The starting design is an 87-residue minibinder set against a nucleotidyltransferase domain-containing protein from Pseudobdellovibrionaceae. Its structures and the binding effects described here are all computed, and nothing has been measured.

Target sequence: MAVVDEKLQHIIQTLKQEFQPKRILLFGSRGRGDHHAHSDYDLVLVGAISSLSKIERMQRASDLLYPLGVTADVFFYSEEEFNDWKTEFSSIPEVASREGRELDLG

Starting binder sequence: RRHRRFTRRFKLRAGELVAAFLGIEAEDEEFVWVEDPDDGTAVLTLPDGTRVRFKDDGNISMRDADGGRVPALDSSTFLLIRRLLFQ

Structure prediction before any mutation:
């Protein structure tokens, strides 16, 4: 049986249910594949639906993920903002596009 | 006045964080800042010519002196800088 990252699956379901994003990208060491077992999850949500400010969304995501026992950083972008910044060297959208991988939301 | 994102405190601390992350030895007096308040942008040039662009929405990009790619900030450094911007 292939080893599935159970924590990542729970993260995806949690964020999908709360924010209904169009895309989720995993970047950082886990996106590159050079992580260790205790590495943080670095996540970009594109096109999330929320009335919260960006700061409030980050706090809400942290509160939702805390019970899963994971350390995660969740970054929110509109589709337009992500597309504008994905070509800007060393920006979060550029790194996520270049080194990350898009997660299957089902 | 009350919406100043690029305060002196932000510039000093963000400049120090980026320089430390990139391994660039620099004193604060060597940081060169150019701001465009109409565009909501501040650009820091470090002594080695690296240019760091800060947007007032929290986005950051960076290029070396020749316009090429430099290592991106890790998430912890990026989040510290964003916290400085929005506090």
């Amino acid at each position: 049986m292939a080893v599935v990252d159970e924590k990542l699956q729970h993260i995806i379901q949690t964020l999908k249910q709360e924010f209904q994003p169009k895309r989720i990208l995993l970047f950082g060491s886990r996106g590159r594949g050079d992580h260790h077992a205790h590495s943080d999850y670095d996540l970009v949500l594109v096109g999330a639906i929320s009335s919260l400010s960006k700061i409030e969304r980050m706090q809400r995501a942290s509160d939702l993920l805390y019970p899963l026992g994971v350390t995660a950083d969740v970054f929110f972008y509109s589709e337009e903002e992500f597309n504008d910044w994905k070509t800007e060297f060393s920006s979060i959208p550029e790194v996520a596009s270049r080194e990350g991988r898009e997660l299957d939301l089902g | 006045r009350r919406h100043r994102r690029f305060t002196r405190r932000f510039k000093l601390r963000a400049g120090e964080l980026v320089a430390a992350f990139l391994g660039i030895e620099a004193e604060d007096e060597e940081f060169v800042w150019v701001e465009d308040p109409d565009d909501g942008t501040a650009v820091l040039t470090l002594p080695d010519g690296t240019r760091v662009r800060f947007k007032d929405d929290g986005n950051i990009s960076m290029r070396d002196a020749d316009g090429g790619r430099v290592p991106a900030l890790d998430s912890s450094t990026f989040l510290l800088i964003r916290r400085l911007l929005f506090q």

The binder meets the target with two strands, their neighbouring loops and its second helix. On strands 3 and 4, K55 and N59 lie against target W85, and M62 forms a backbone hydrogen bond with target F89. In the following loop, R69 makes a salt bridge with target E94. Helix 2 brings S75, F78 and L79 onto target F75, while F86 reaches target I55. Each design is compared with the baseline, the best design up to that point, and every change is made in the binder.

D57N+N59F replaces a loop aspartate near the like-charged target E81 and an asparagine that hydrogen-bonds to that glutamate while resting on target W85. The pair is predicted to impair binding severely, and the binder can no longer be placed with confidence. Phenylalanine cannot supply the asparagine's hydrogen bond, which may outweigh any relief of charge repulsion, though the effects cannot be separated.

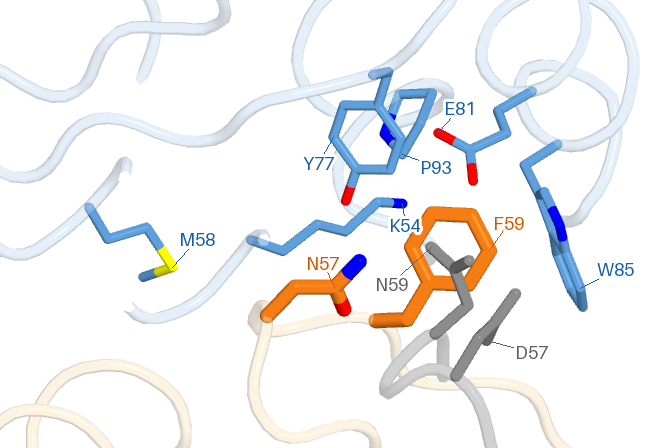
D57N+N59F near target Y77, E81 and W85, with old side chains in gray, new ones in orange and target residues in blue. Here and below, any dashes link polar atoms that lie close in one sampled model; the discussion ignores those that don't recur across predictions.

R5V alters a loop arginine that has no consistent contact with the target. It is predicted to diminish binding greatly, leaving no reliable model of the complex. The interface contacts offer no explanation.

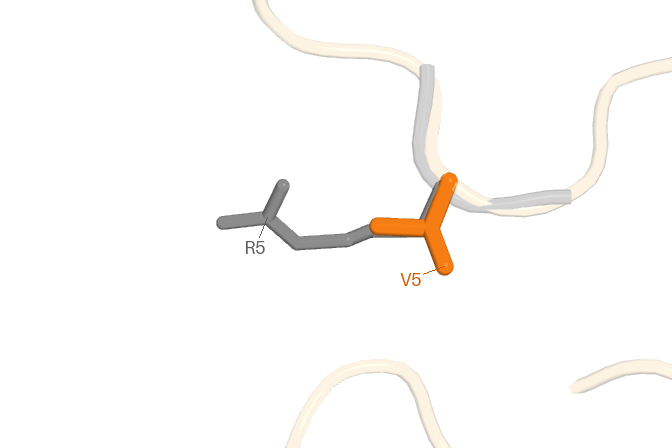
R5V overlaid on the baseline pose, with no target residue near enough to show.

R53K+F78H changes a strand 3 arginine with no lasting target contact and a helix phenylalanine lying against target F75 and I92. This combination is predicted to improve binding and becomes the baseline. K53 rests on target W85 and forms a salt bridge with target E88, while H78 keeps the contacts of the old ring. Elsewhere, N59 gains a hydrogen bond to target Y77, S61 gains one to target E88, and R82 settles against target F75. Lysine plausibly suits a spot where an aromatic ring adjoins an acid, but neither change is tested alone.

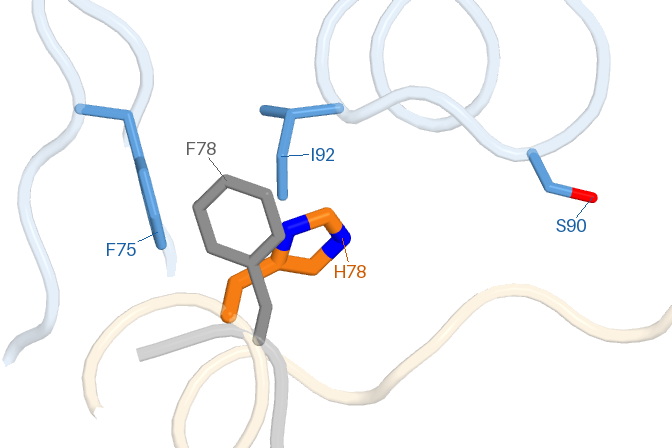
F78H beside target F75, S90 and I92.

In I60T+S75R, the strand 4 isoleucine only grazes target W85, S90 and S91, whereas the serine hydrogen-bonds to target D42 and lies against target D73 and F75. The result is a large predicted impairment of binding, with no dependable pose. Arginine may be too bulky for the serine's site despite the nearby acids, or threonine may support the strand less well.

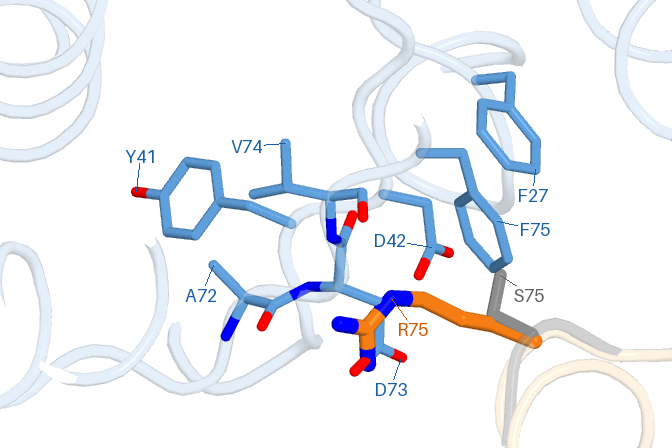
S75R overlaid on the baseline pose, near target F27, D42, D73 and F75.

L79A shortens a helix leucine that contacts target M58, D73 and F75. Binding is predicted to stay about the same, and the baseline is retained. Alanine reaches only target F75, and S61 loses its hydrogen bond to target E88. Meanwhile S75 gains contact with target F27 and D42 and a hydrogen bond to target D73, which may compensate.

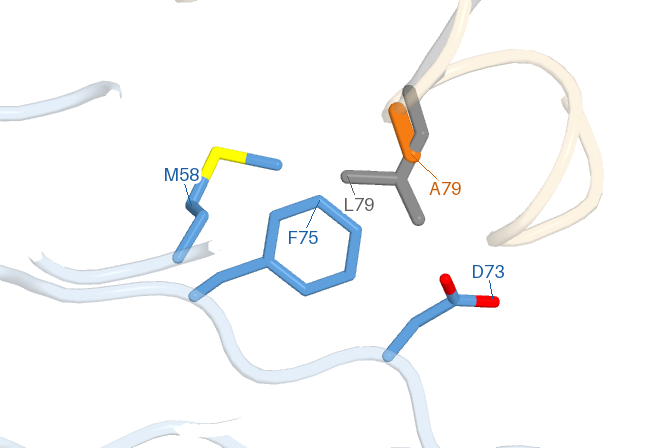
L79A facing target M58, D73 and F75.

S61R replaces the strand 4 serine that touches and hydrogen-bonds to target E88. It is predicted to impair binding sharply, and the binder's position becomes uncertain. Although arginine complements glutamate in charge, this site probably has room only for a small side chain.

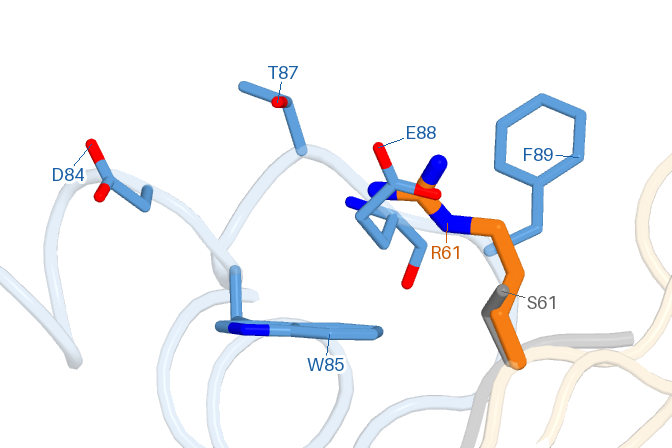
S61R overlaid on the baseline pose, near target W85, E88 and F89.

I60P acts on the isoleucine that brushes target W85, S90 and S91. The change is predicted to diminish binding drastically, and no convincing complex emerges. Proline lacks a backbone amide hydrogen and fits poorly within strands, so it may distort the segment that carries N59, S61 and M62.

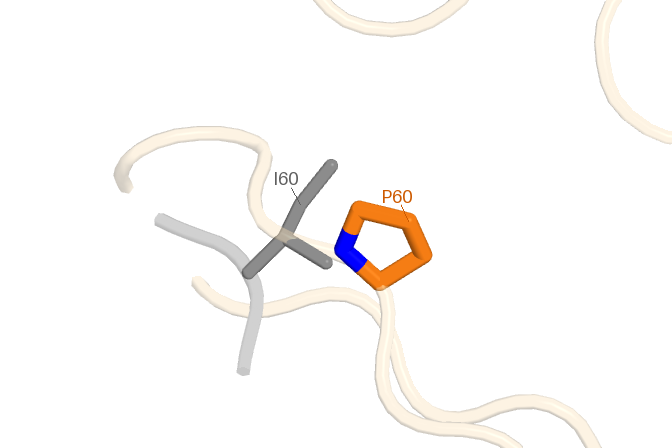
I60P, with no target residue close enough to be drawn.

K55V+I60Y+F86I changes the same isoleucine, the lysine on target W85 and the phenylalanine against target K54 and I55. Together they are predicted to impair binding heavily. V55 still meets target W85, and Y60 contacts target S90 and I92, hydrogen-bonding to the serine's backbone. However, I86 makes no sustained contact, K53 loses target W85 and E88, and S61 loses its hydrogen bond. The tyrosine's new contacts apparently cannot offset these losses.

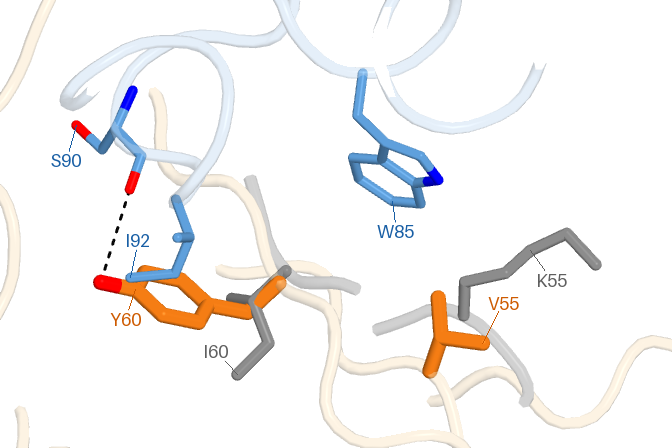
I60Y and K55V with target W85, S90 and I92.

K53I+N59E replaces the lysine paired with target E88 and the asparagine bonded to target Y77 and E81, both of which also rest on target W85. A steep predicted decline in binding follows. I53 is no longer engaged. E59 keeps target Y77 and W85 and reaches target S91 and the I92 backbone, but loses the bond to target E81. D57 and S75 gain contacts, while S61 loses its hydrogen bond and M62 parts from target F89 and S90. Removing a positive charge and adding a negative one beside an acidic surface may shift the strand out of place.

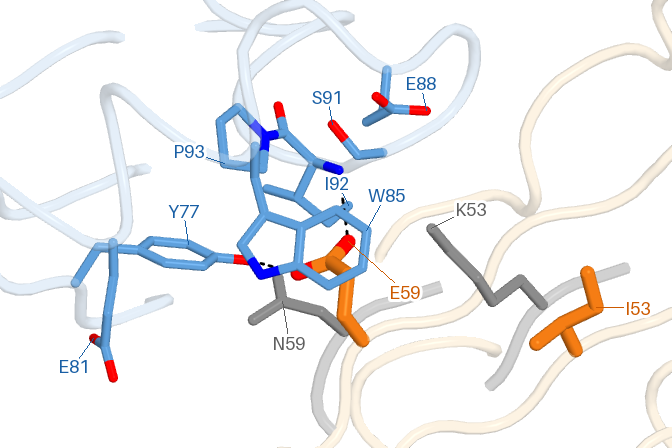
N59E and K53I among target Y77, E81, W85, E88 and I92.

H78R exchanges the histidine against target F75 and I92 for a long, charged side chain. On its own, this is predicted to diminish binding greatly. Arginine keeps target I92 and hydrogen-bonds to the backbone of target S90, but both it and binder S75 lose touch with target F75, and R82 loses a hydrogen bond to target Y77. Since phenylalanine and histidine both reach target F75, the site seems to favor a flat ring.

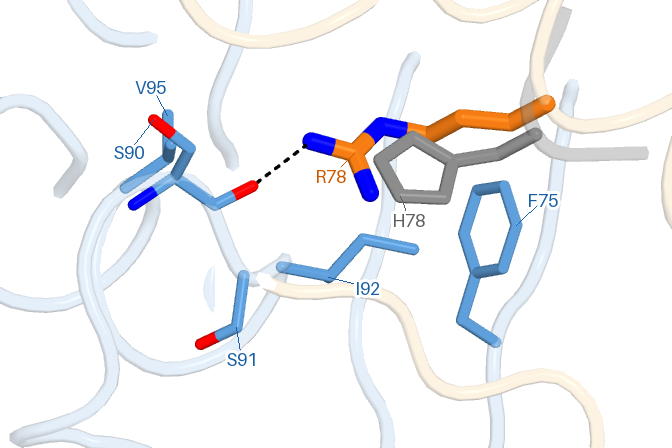
H78R near target F75, S90 and I92.

P71S replaces a loop proline that only skims target S90. It is predicted to impair binding severely, with no well-defined pose remaining. So light a contact hardly explains this, but proline's rigidity may hold the neighbouring V70 and A72 against that target serine.

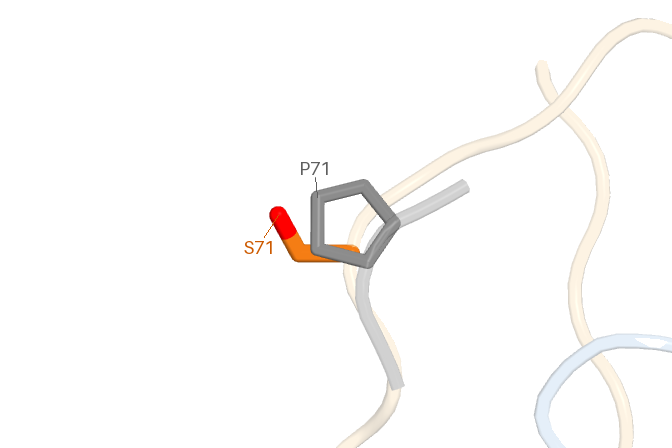
P71S, with no target residue within drawing range.

D57Y+I60Q+M62F alters the aspartate near target E81, whose backbone bonds to target K54, along with the lightly engaged isoleucine and the methionine that meets target F89 and S90. These changes are predicted to diminish binding sharply, and the complex cannot be modelled reliably. No single cause can be assigned, though every replacement of I60 accompanies a large loss, suggesting a role in supporting strand 4.

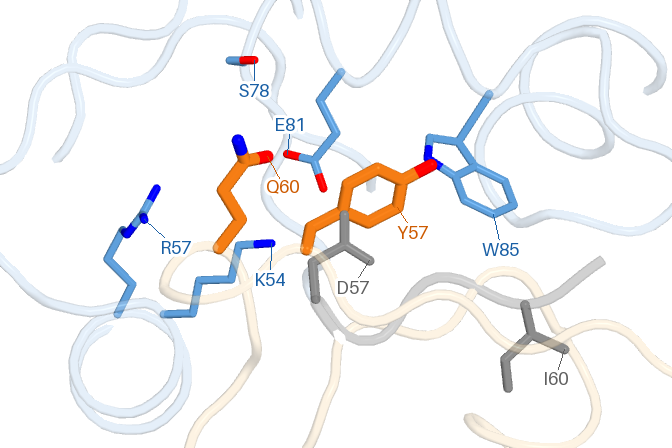
D57Y and I60Q overlaid on the baseline pose, near target K54, E81 and W85.

G68R+R69K changes a loop glycine that brushes target F89 and the arginine that pairs with target E94 while lying against target F89 and R98. Binding is predicted to be greatly impaired, and the pose is unresolved. Lysine preserves the charge, so the loss may reflect a need for arginine's flat guanidinium group or for glycine's backbone freedom.

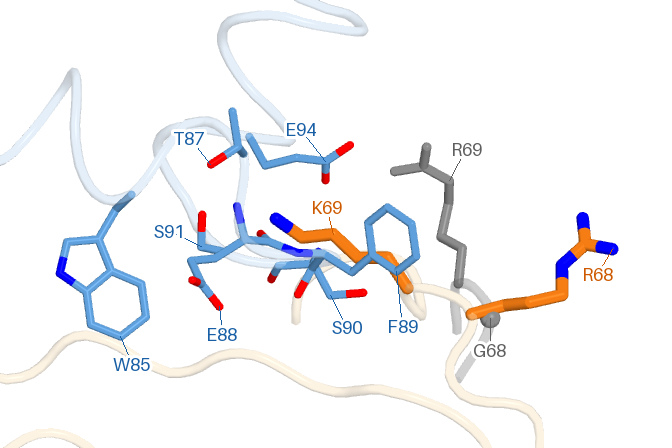
R69K and G68R overlaid on the baseline pose, near target F89, S90 and E94.

M62Q+R69L+F86M replaces that arginine again, together with the methionine at target F89 and S90 and the phenylalanine at target K54 and I55. This set is predicted to diminish binding substantially, without a trustworthy placement of the binder. Leucine cannot form the salt bridge to target E94, but either accompanying change could also contribute.

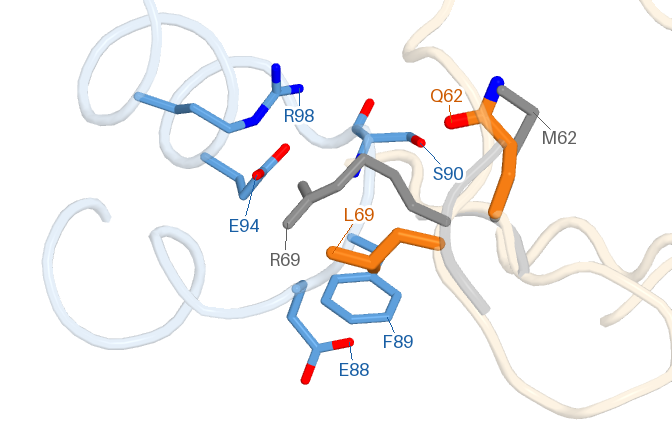
R69L and M62Q overlaid on the baseline pose, near target F89, S90, E94 and R98.

G68W+R69W puts tryptophan in place of both the glycine beside target F89 and the arginine paired with target E94. The prediction is for heavily impaired binding, with no clear bound arrangement. The large rings may crowd the loop, and neither supplies a positive charge.

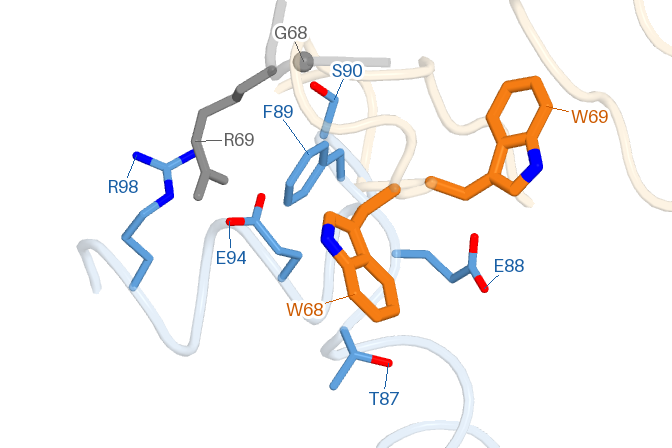
R69W and G68W overlaid on the baseline pose, near target F89, E94 and R98.

P71Q returns to the proline at the edge of target S90. Glutamine is predicted to diminish binding greatly and leaves the pose in doubt. With both a short and a longer polar replacement behaving this way, the proline's constraint on the loop is the likely common factor.

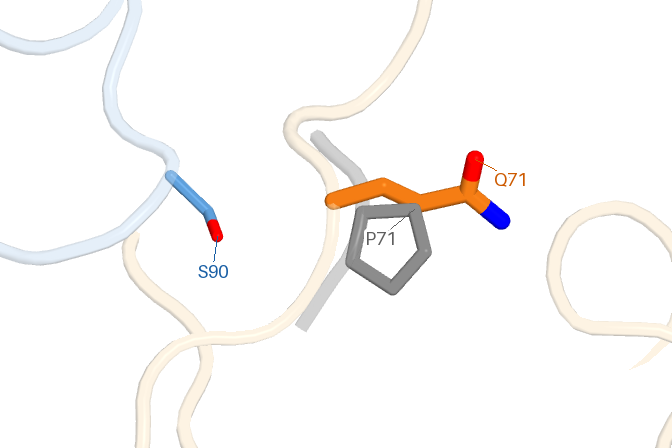
P71Q overlaid on the baseline pose, beside target S90.

R82M changes a helix arginine that lies against target F75 and hydrogen-bonds to target Y77. It is predicted to boost binding and is carried into the new baseline. Methionine keeps target F75 and adds target M58, although the bonds to target Y77 from this position and from N59 disappear. A flexible nonpolar chain probably suits this hydrophobic patch better than a charged one.

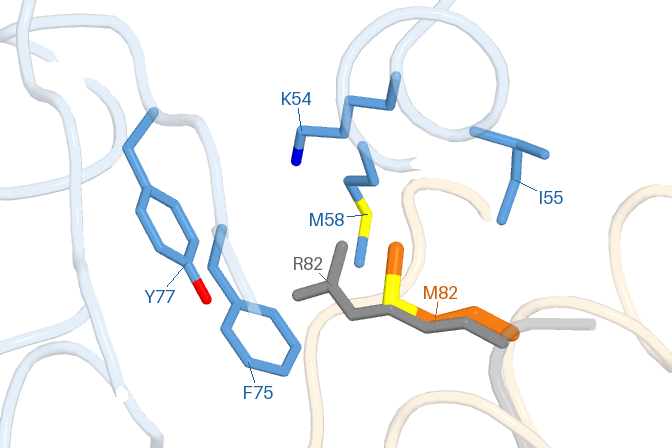
R82M among target K54, I55, M58, F75 and Y77.

R63Y+R83Q replaces a strand 4 arginine resting on target F89 and a helix arginine that grazes target I55 and Q59. Predicted binding is essentially unchanged, so neither change is kept. Y63 retains target F89 and hydrogen-bonds to its backbone and to target E88, while Q83 only brushes target I55. L79 loses contact with target D73 and F75, and the gains and losses may cancel.

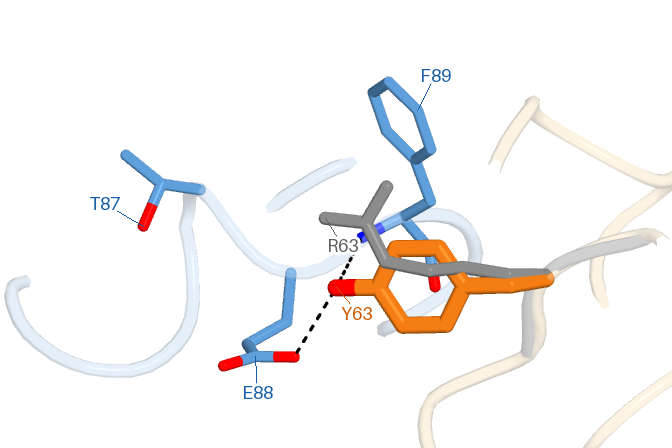
R63Y beside target T87, E88 and F89.

K55D+S61A+L79A changes the lysine on target W85, the serine that meets target W85 and hydrogen-bonds to target E88, and the leucine against target M58, D73 and F75. The combination is predicted to improve binding and becomes the baseline. D55 keeps its contact with target W85 and adds a hydrogen bond to it, despite lying near the like-charged target E81. A61 still fits against target W85 and E88, A79 only skims target M58 and F75, and R83 settles onto target I55. L79A alone made little difference earlier, which hints at the strand changes as the source of the gain, without isolating either.

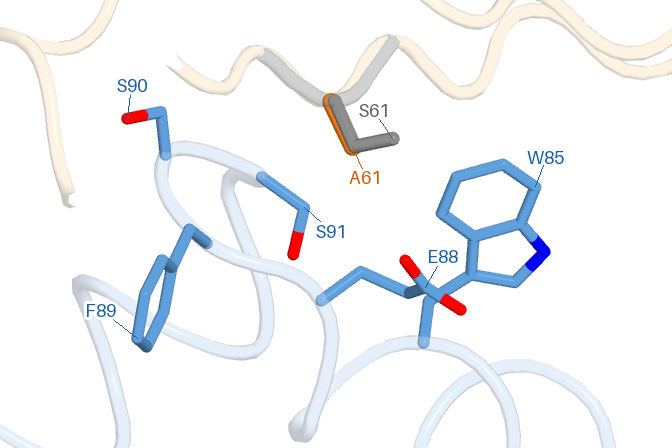
S61A near target W85, E88, F89 and S90.

The best design overall is therefore R53K+K55D+S61A+F78H+L79A+R82M. It has a confidently modelled interface and is predicted to improve binding greatly over the start.

Final binder sequence: RRHRRFTRRFKLRAGELVAAFLGIEAEDEEFVWVEDPDDGTAVLTLPDGTRVKFDDDGNIAMRDADGGRVPALDSSTHALIMRLLFQ

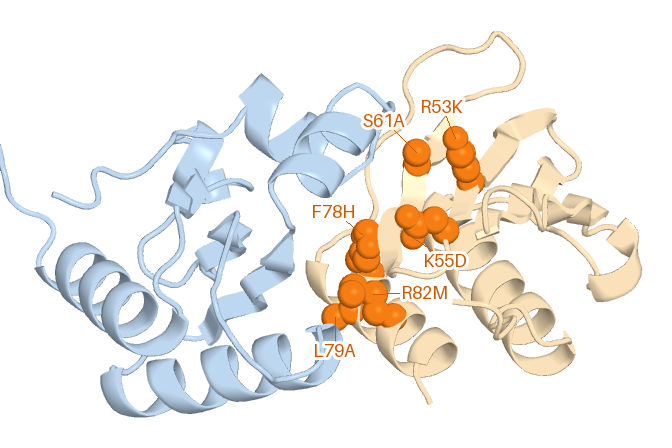
The final complex, with the target in pale blue, the binder in pale orange and the side chains that differ from the start as orange spheres.

The predictions favor a binder that covers both the surface around target W85, E88 and F89 and the hydrophobic patch formed by target M58, F75 and I92. At the first, they favor lysine at binder position 53 for the salt bridge, hydrogen-bonding side chains at 55 and 59, and a small residue at 61, with the backbone of 62 paired to target F89 and arginine at 69 facing target E94. At the second, they favor a ring at 78 and a nonpolar methionine at 82, while 79 can be small. S75 and F86 are best retained, although they are changed only in combinations. The predictions argue against arginine at 61 or 78, against remodelling G68 and R69 together, and against assuming that R5, I60 or P71 can be replaced freely because they make little or no contact with the target.